Side-chain edits to a minibinder against the nucleoside triphosphatase YtkD

The starting design is a helical minibinder of 68 residues, modelled against the nucleoside triphosphatase YtkD from Domibacillus. All structures and binding outcomes described here come from computation, not measurement.

Target sequence: MTFEKGAFGQKPSHVLVLCRKEQAWLLTKHKVRGLECPGGKIEPGEALEAAARREVAEETGAVVSGLHFIGEYYVHVPEMPFLKAVFFAQVTDIEKKDDYLETDGPYIEIEDLLHVRFRDNYSFLMKDDMIALALSEVKRKGLVG

Starting design: MKLYTLEDFKEFIKEQKKNYKKNGFSGLTAFDIILENSDMSEEELEEAMELMEEYIEFVMKYREEQEQ

In silico complex, binder last:
Amino acid sequence: MTFEKGAFGQKPSHVLVLCRKEQAWLLTKHKVRGLECPGGKIEPGEALEAAARREVAEETGAVVSGLHFIGEYYVHVPEMPFLKAVFFAQVTDIEKKDDYLETDGPYIEIEDLLHVRFRDNYSFLMKDDMIALALSEVKRKGLVG
Amino acid sequence: MKLYTLEDFKEFIKEQKKNYKKNGFSGLTAFDIILENSDMSEEELEEAMELMEEYIEFVMKYREEQEQ
């Protein structure tokens, strides 16, 4: 994982968004994997920031009020590697939706995400060390207390 | 385009354990894509999921031991 935009010399194909609402984390309830950060594939012709805002809105109904690039995560899948762009988003309103597609909608986490992400109701994706590195960078940038 | 077998998944876990001991980075996100692009029976998927959980337990124990 790197905190420098463009360091891998390729365009990200996926986004992941660390969402903060007031003093809490905003997650989504993935129907299969459990609690996780909003994210997904970038659509053809879609800008990175637009993908981040869209995934947050689709999976949680939240409105992004501030968006910050955090880093890029090169995922080493044998023969199918890909690059995730990681963002931090300040969110304000959570609008209830009729359908959240792959998720059951928003979840508010008031506890320290660094530690609670290992609970059984959390997606194994949240147990990746990249989450810890991203949270550390968010704190270093003064985006959370 | 590759469809991953249970044997491919086992080989991947061996490599991940080796890399984790070397650099301390669990790299769990790759497992999602491998499982999504796999050619496994229900029984094979159950075994793959158990192996992934064992890897996660290995990571958690290793981190705990290094923090003492």

The binder's second helix lies across the site, with T29 and I33 on the target's Y73, V75, V77 and F82, and D32 beside the target's F124 and L125. Just before this helix, a binder loop carrying F25 and S26 meets the target's D129. The third helix reaches the target's F118 and F124, while the binder's N-terminal region rests on the target loop around P78. Each round edits the working design, meaning the best so far, and is compared with it.

The F31V+R63K variant of the first round is predicted to bind worse and is dropped. In the binder's second helix, V31 packs against the target's F124, which F31 only grazed. In the third, K63 keeps the arginine's salt bridge to the target's D129, stays near the like-charged R117 and adds contact with F118. The binder's S26, however, loses hydrogen bonds to D129. That may be the cost, but it cannot be assigned to either edit.

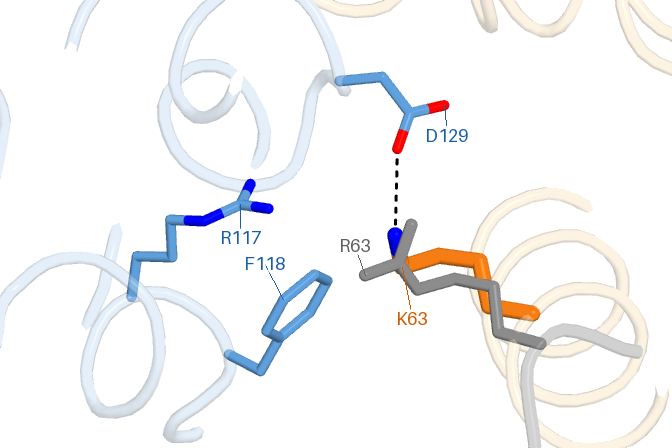
R63K beside the target's R117, F118 and D129, with the old side chain gray, the new one orange and target residues blue. In every panel, a dashed line is a polar contact in that particular model; the text follows the consensus of the predictions, so the two can differ.

Where F25H is made, predicted affinity is preserved, and the working design is unchanged. The loop phenylalanine lies against the target's Y73, D129, M130 and L133, whereas histidine only brushes D129. The binder's R63 also loses its salt bridge. These losses cost surprisingly little, suggesting that the phenylalanine's particular contacts are dispensable.

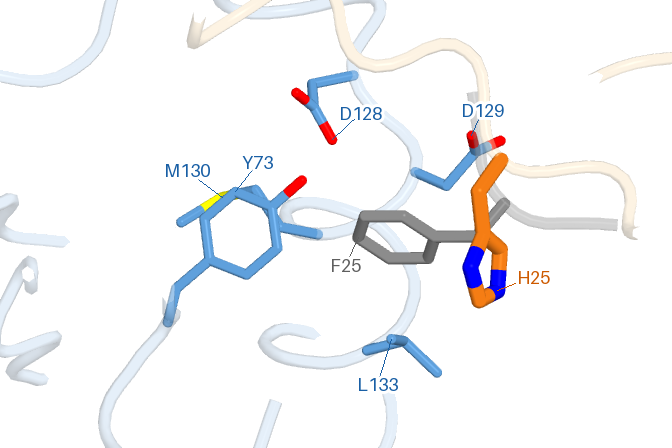
F25H with the target's Y73, D128, D129, M130 and L133.

S26N+D32Q is favorable for predicted binding and becomes the working design. Like serine, the binder's N26 hydrogen-bonds to the target's D129, and it also reaches the backbone of K127. Q32 gives up the aspartate's salt bridge to the target's R33 but stays on F124 and L125. Either better loop anchoring or the removal of a charge from a hydrophobic surface could account for the gain.

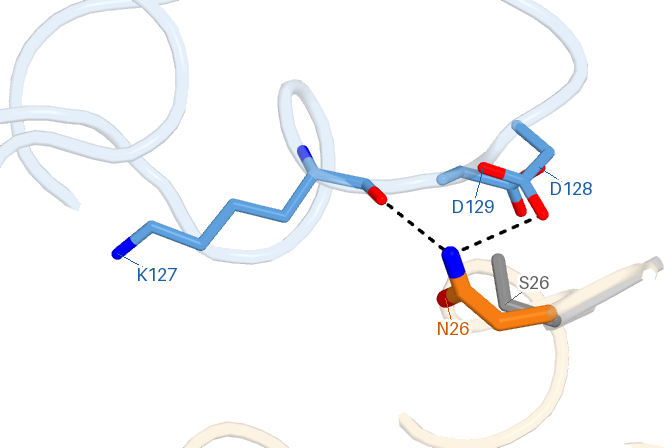
S26N with the target's K127, D128 and D129.

The Q32I variant is also a keeper, with stronger predicted binding. Isoleucine covers the same target residues as glutamine, F124 and L125, and the binder's M49 and E53 now join it on F124. A branched hydrocarbon probably suits this nonpolar patch better than an amide, which pays to shed its water. The gain comes despite the binder's N26 losing a hydrogen bond to the target's D129.

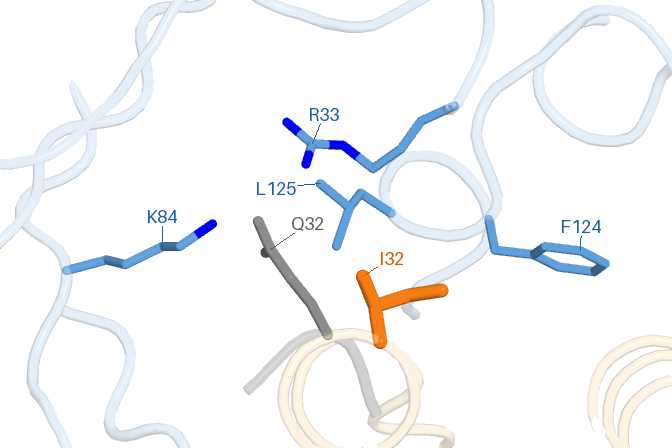
Q32I with the target's R33, K84, F124 and L125.

With T29S+N37Q, computed affinity slips, and both edits are discarded. Serine keeps the binder's hydrogen bonds to the target's D128 and its contact with V75, but without threonine's methyl group it no longer touches L125. The binder's Q37 rests on the target's M80, as asparagine did. The lost packing is the visible change, though the pairing leaves the cause open.

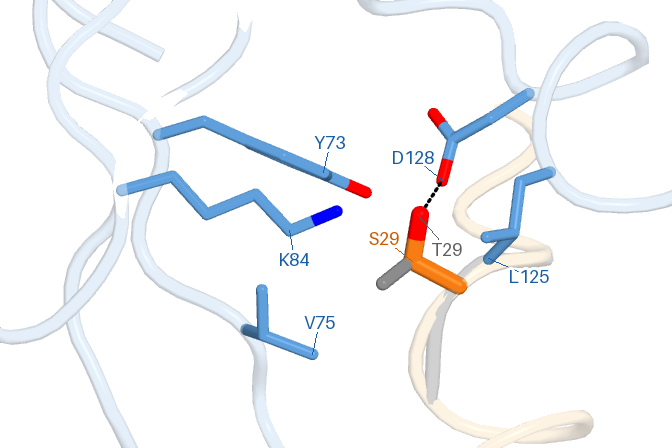
T29S with the target's Y73, V75, K84, L125 and D128.

F12Y+N26Y is strongly unfavorable for predicted binding and is rejected. In the binder's first helix, Y12 stays on the target's P78 and adds a hydrogen bond to the backbone of H76. In the loop, Y26 loses asparagine's bond to the backbone of the target's K127, and the neighbouring F25 comes away from D129, M130 and L133. The large ring may unsettle the loop, although F12Y could share responsibility.

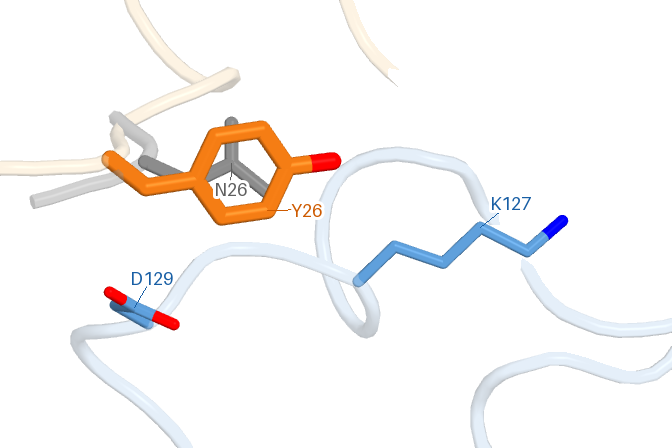
N26Y with the target's K127 and D129.

The F25L variant brings no predicted gain or loss and is set aside. Of the target residues that phenylalanine covers, leucine retains only L133, while the binder's N26 rearranges its bonding to D129 and picks up D128. An aromatic ring appears unnecessary at position 25.

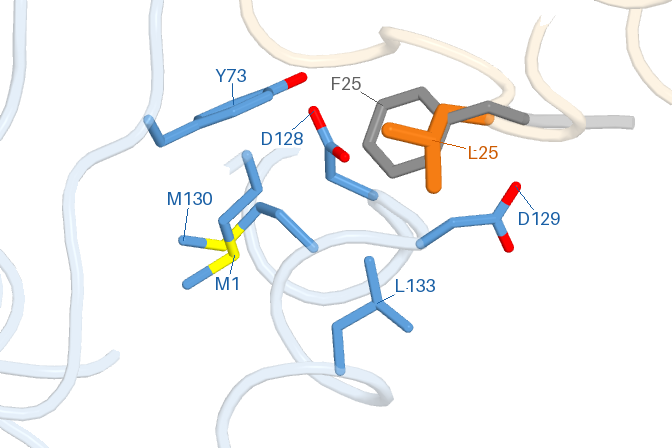
F25L with the target's M1, Y73, D128, D129, M130 and L133.

When F25A is made, modelled affinity falls sharply, so phenylalanine stays. Alanine hardly reaches the target's D129 and leaves Y73, M130 and L133 uncovered, and the binder's M60 loses the target's F118. Histidine gave up the same contacts at position 25 without penalty, so those alone do not explain the fall. The loop may need some bulk here to hold its shape.

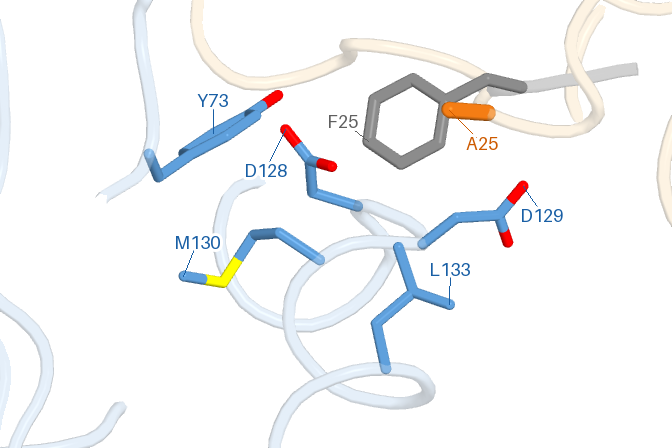
F25A with the target's Y73, D128, D129, M130 and L133.

F25L+I33R is favorable for predicted binding and is carried forward. The binder's R33 keeps isoleucine's contacts with the target's V77 and F82, extends to M80 and hydrogen-bonds to its backbone. Arginine seems well suited here, with a hydrocarbon stem for the nonpolar surface and a polar tip for the backbone beyond. The binder's loop also shifts: L25 trades side-chain packing for backbone bonds to the target's D129, replacing those of N26, and G27 bonds to the target's Y73 and D128. Since F25L alone was neutral, the gain probably comes from arginine, alone or in concert with leucine.

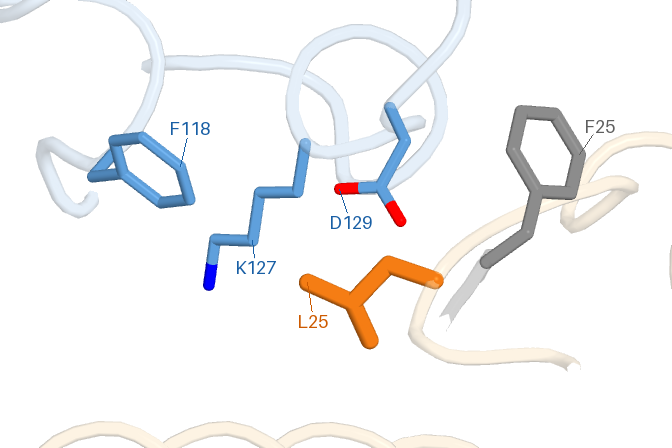
F25L with the target's F118, K127 and D129, the old binder laid onto the new pose.

The R33M+L51M variant is dropped, as it is predicted to bind worse. Methionine at binder position 33 still lies on the target's V77 and F82, but loses both the packing and the hydrogen bond at M80. Position 51, in the third helix, has no lasting target contact with either side chain. This supports a role for arginine's polar tip, though an indirect effect of L51M cannot be excluded.

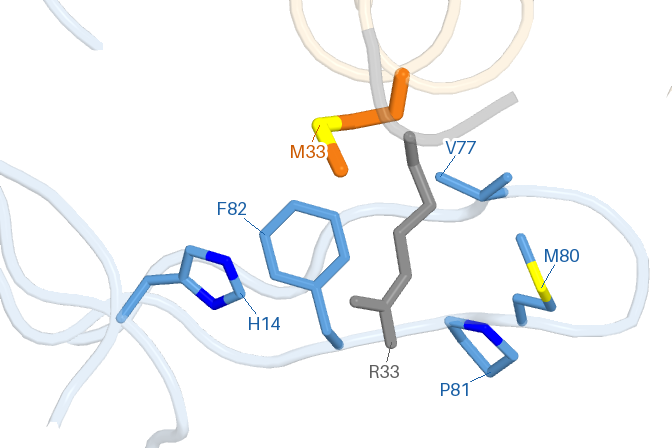
R33M with the target's H14, V77, M80, P81 and F82.

Where N26H+N37M is made, predicted affinity holds level, and neither edit is adopted. The binder's H26 keeps contact with the target's D129, adds L133 and bonds through its backbone to Y73, while G27 loses its bonds to Y73 and D128. M37 takes asparagine's place on the target's M80. The loop seems to exchange one set of contacts for another, and evidently can accept a small ring at 26.

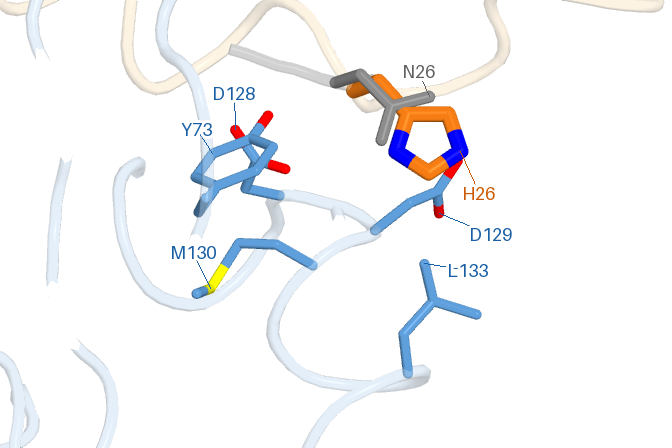
N26H with the target's Y73, D128, D129, M130 and L133.

T29G is neutral for predicted binding and is not retained. In the current pose, the binder's threonine touches the target's V75, F82 and K84 and hydrogen-bonds to K84. Glycine gives all this up but forms a backbone bond to D128, and the binder's N26 regains bonds to K127 and D129, perhaps in compensation. Threonine is dispensable in this setting, which cautions against blaming the earlier T29S+N37Q loss on a missing methyl group.

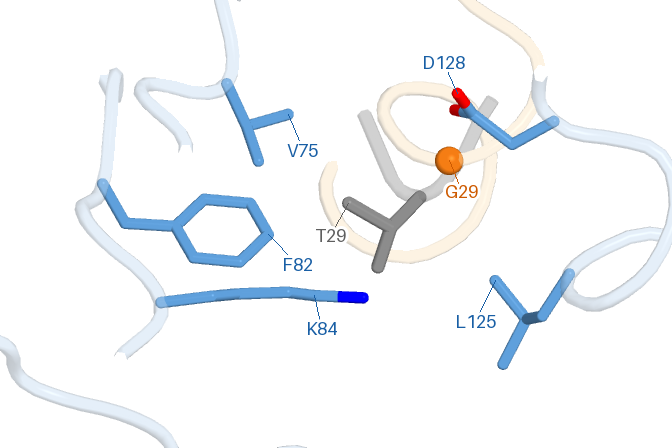
T29G with the target's V75, F82, K84, L125 and D128.

The E36D+M52I variant shows neither gain nor loss in the prediction, leaving the working design as it is. Neither acidic side chain at binder position 36 has a stable target contact. In the third helix, I52 sits on the target's F124 as methionine did, so either hydrophobic shape appears to serve.

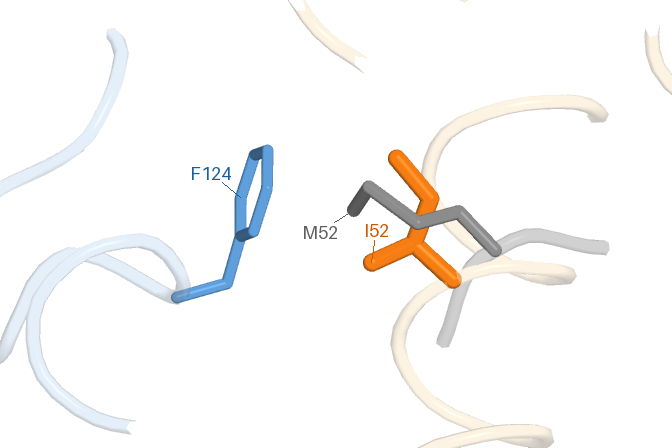
M52I with the target's F124.

With K2H+I34R, computed affinity drops steeply, and the pair is rejected. Binder position 2 only skims the target's E79 and M80 before and after. R34 forms a salt bridge with the target's E79 but abandons isoleucine's packing on V77, and the binder's F12 and L28 lose the target's P78 and F124, respectively. An exposed salt bridge may be poor compensation for that packing, although the edits are not tested separately.

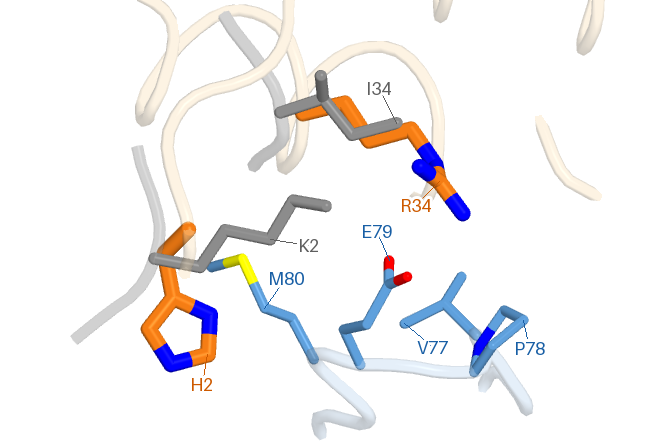
I34R and K2H with the target's V77, P78, E79 and M80.

L25H is neutral for predicted binding, and leucine remains. Histidine makes only glancing contact with the target's D129 and loses leucine's backbone bonds to it, while the binder's N26 takes up bonds to K127 and D129. Again, the loop appears able to share its anchoring among neighbouring residues.

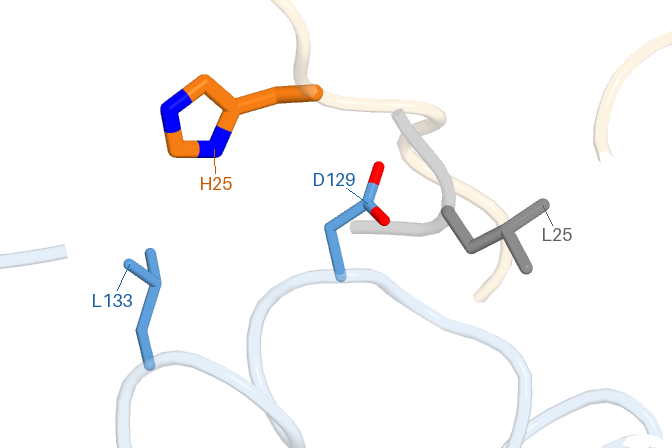
L25H with the target's D129 and L133, the old binder laid onto the new pose.

The L28R variant is predicted to bind far worse and is dropped. Near the start of the binder's second helix, leucine nestles against the target's F124, K127 and D128, with a backbone bond to D128. The arginine variant yields no reliable pose, so its contacts cannot be described. A long, charged side chain plausibly fits poorly between a phenylalanine and a lysine.

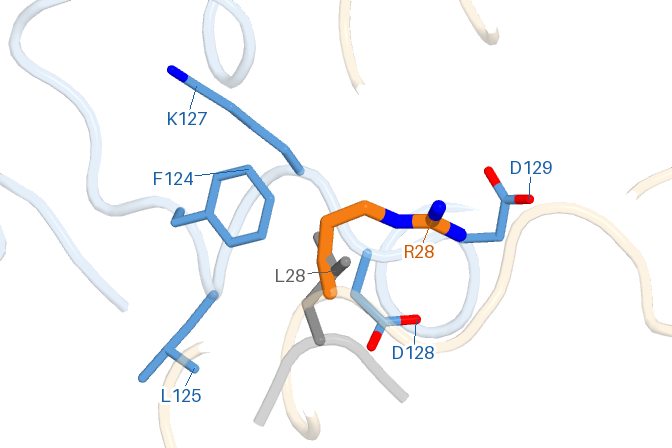
L28R with the target's F124, L125, K127, D128 and D129.

The best design overall is the one established by F25L+I33R. It differs from the start by F25L+S26N+D32I+I33R, has a confidently modelled interface and is predicted to bind far better.

Final design: MKLYTLEDFKEFIKEQKKNYKKNGLNGLTAFIRILENSDMSEEELEEAMELMEEYIEFVMKYREEQEQ

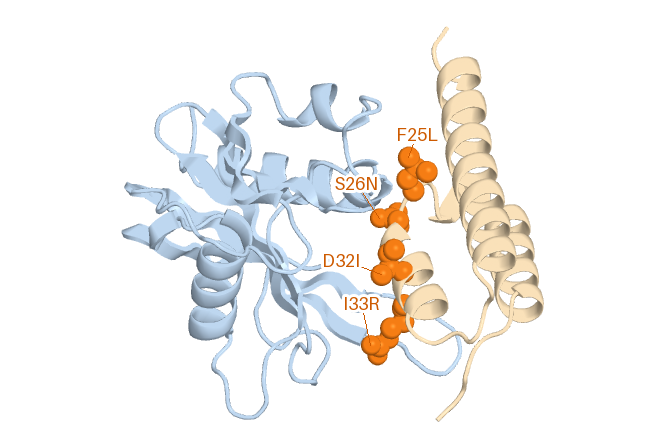
The whole final complex, with the target pale blue, the binder pale orange and the side chains that differ from the start as orange spheres.

The predictions favor a binder whose second helix covers both hydrophobic patches of this site. The target's F124 and L125 are best met by nonpolar side chains, with leucine at binder position 28 and isoleucine at 32, supported by methionine or isoleucine at 52. On the target's V77, M80 and F82, the preferred arrangement is arginine at binder position 33, able both to pack and to bond to the backbone, beside isoleucine at 34.

The binder's loop should offer backbone hydrogen bonds around the target's D128 and D129, though the exact pattern can vary. Position 25 accepts phenylalanine, leucine or histidine, and 26 accommodates asparagine or histidine. The predictions argue most clearly against alanine at 25 and arginine at 28, and, on the weaker evidence of paired edits, against tyrosine at 26, methionine at 33 and arginine at 34.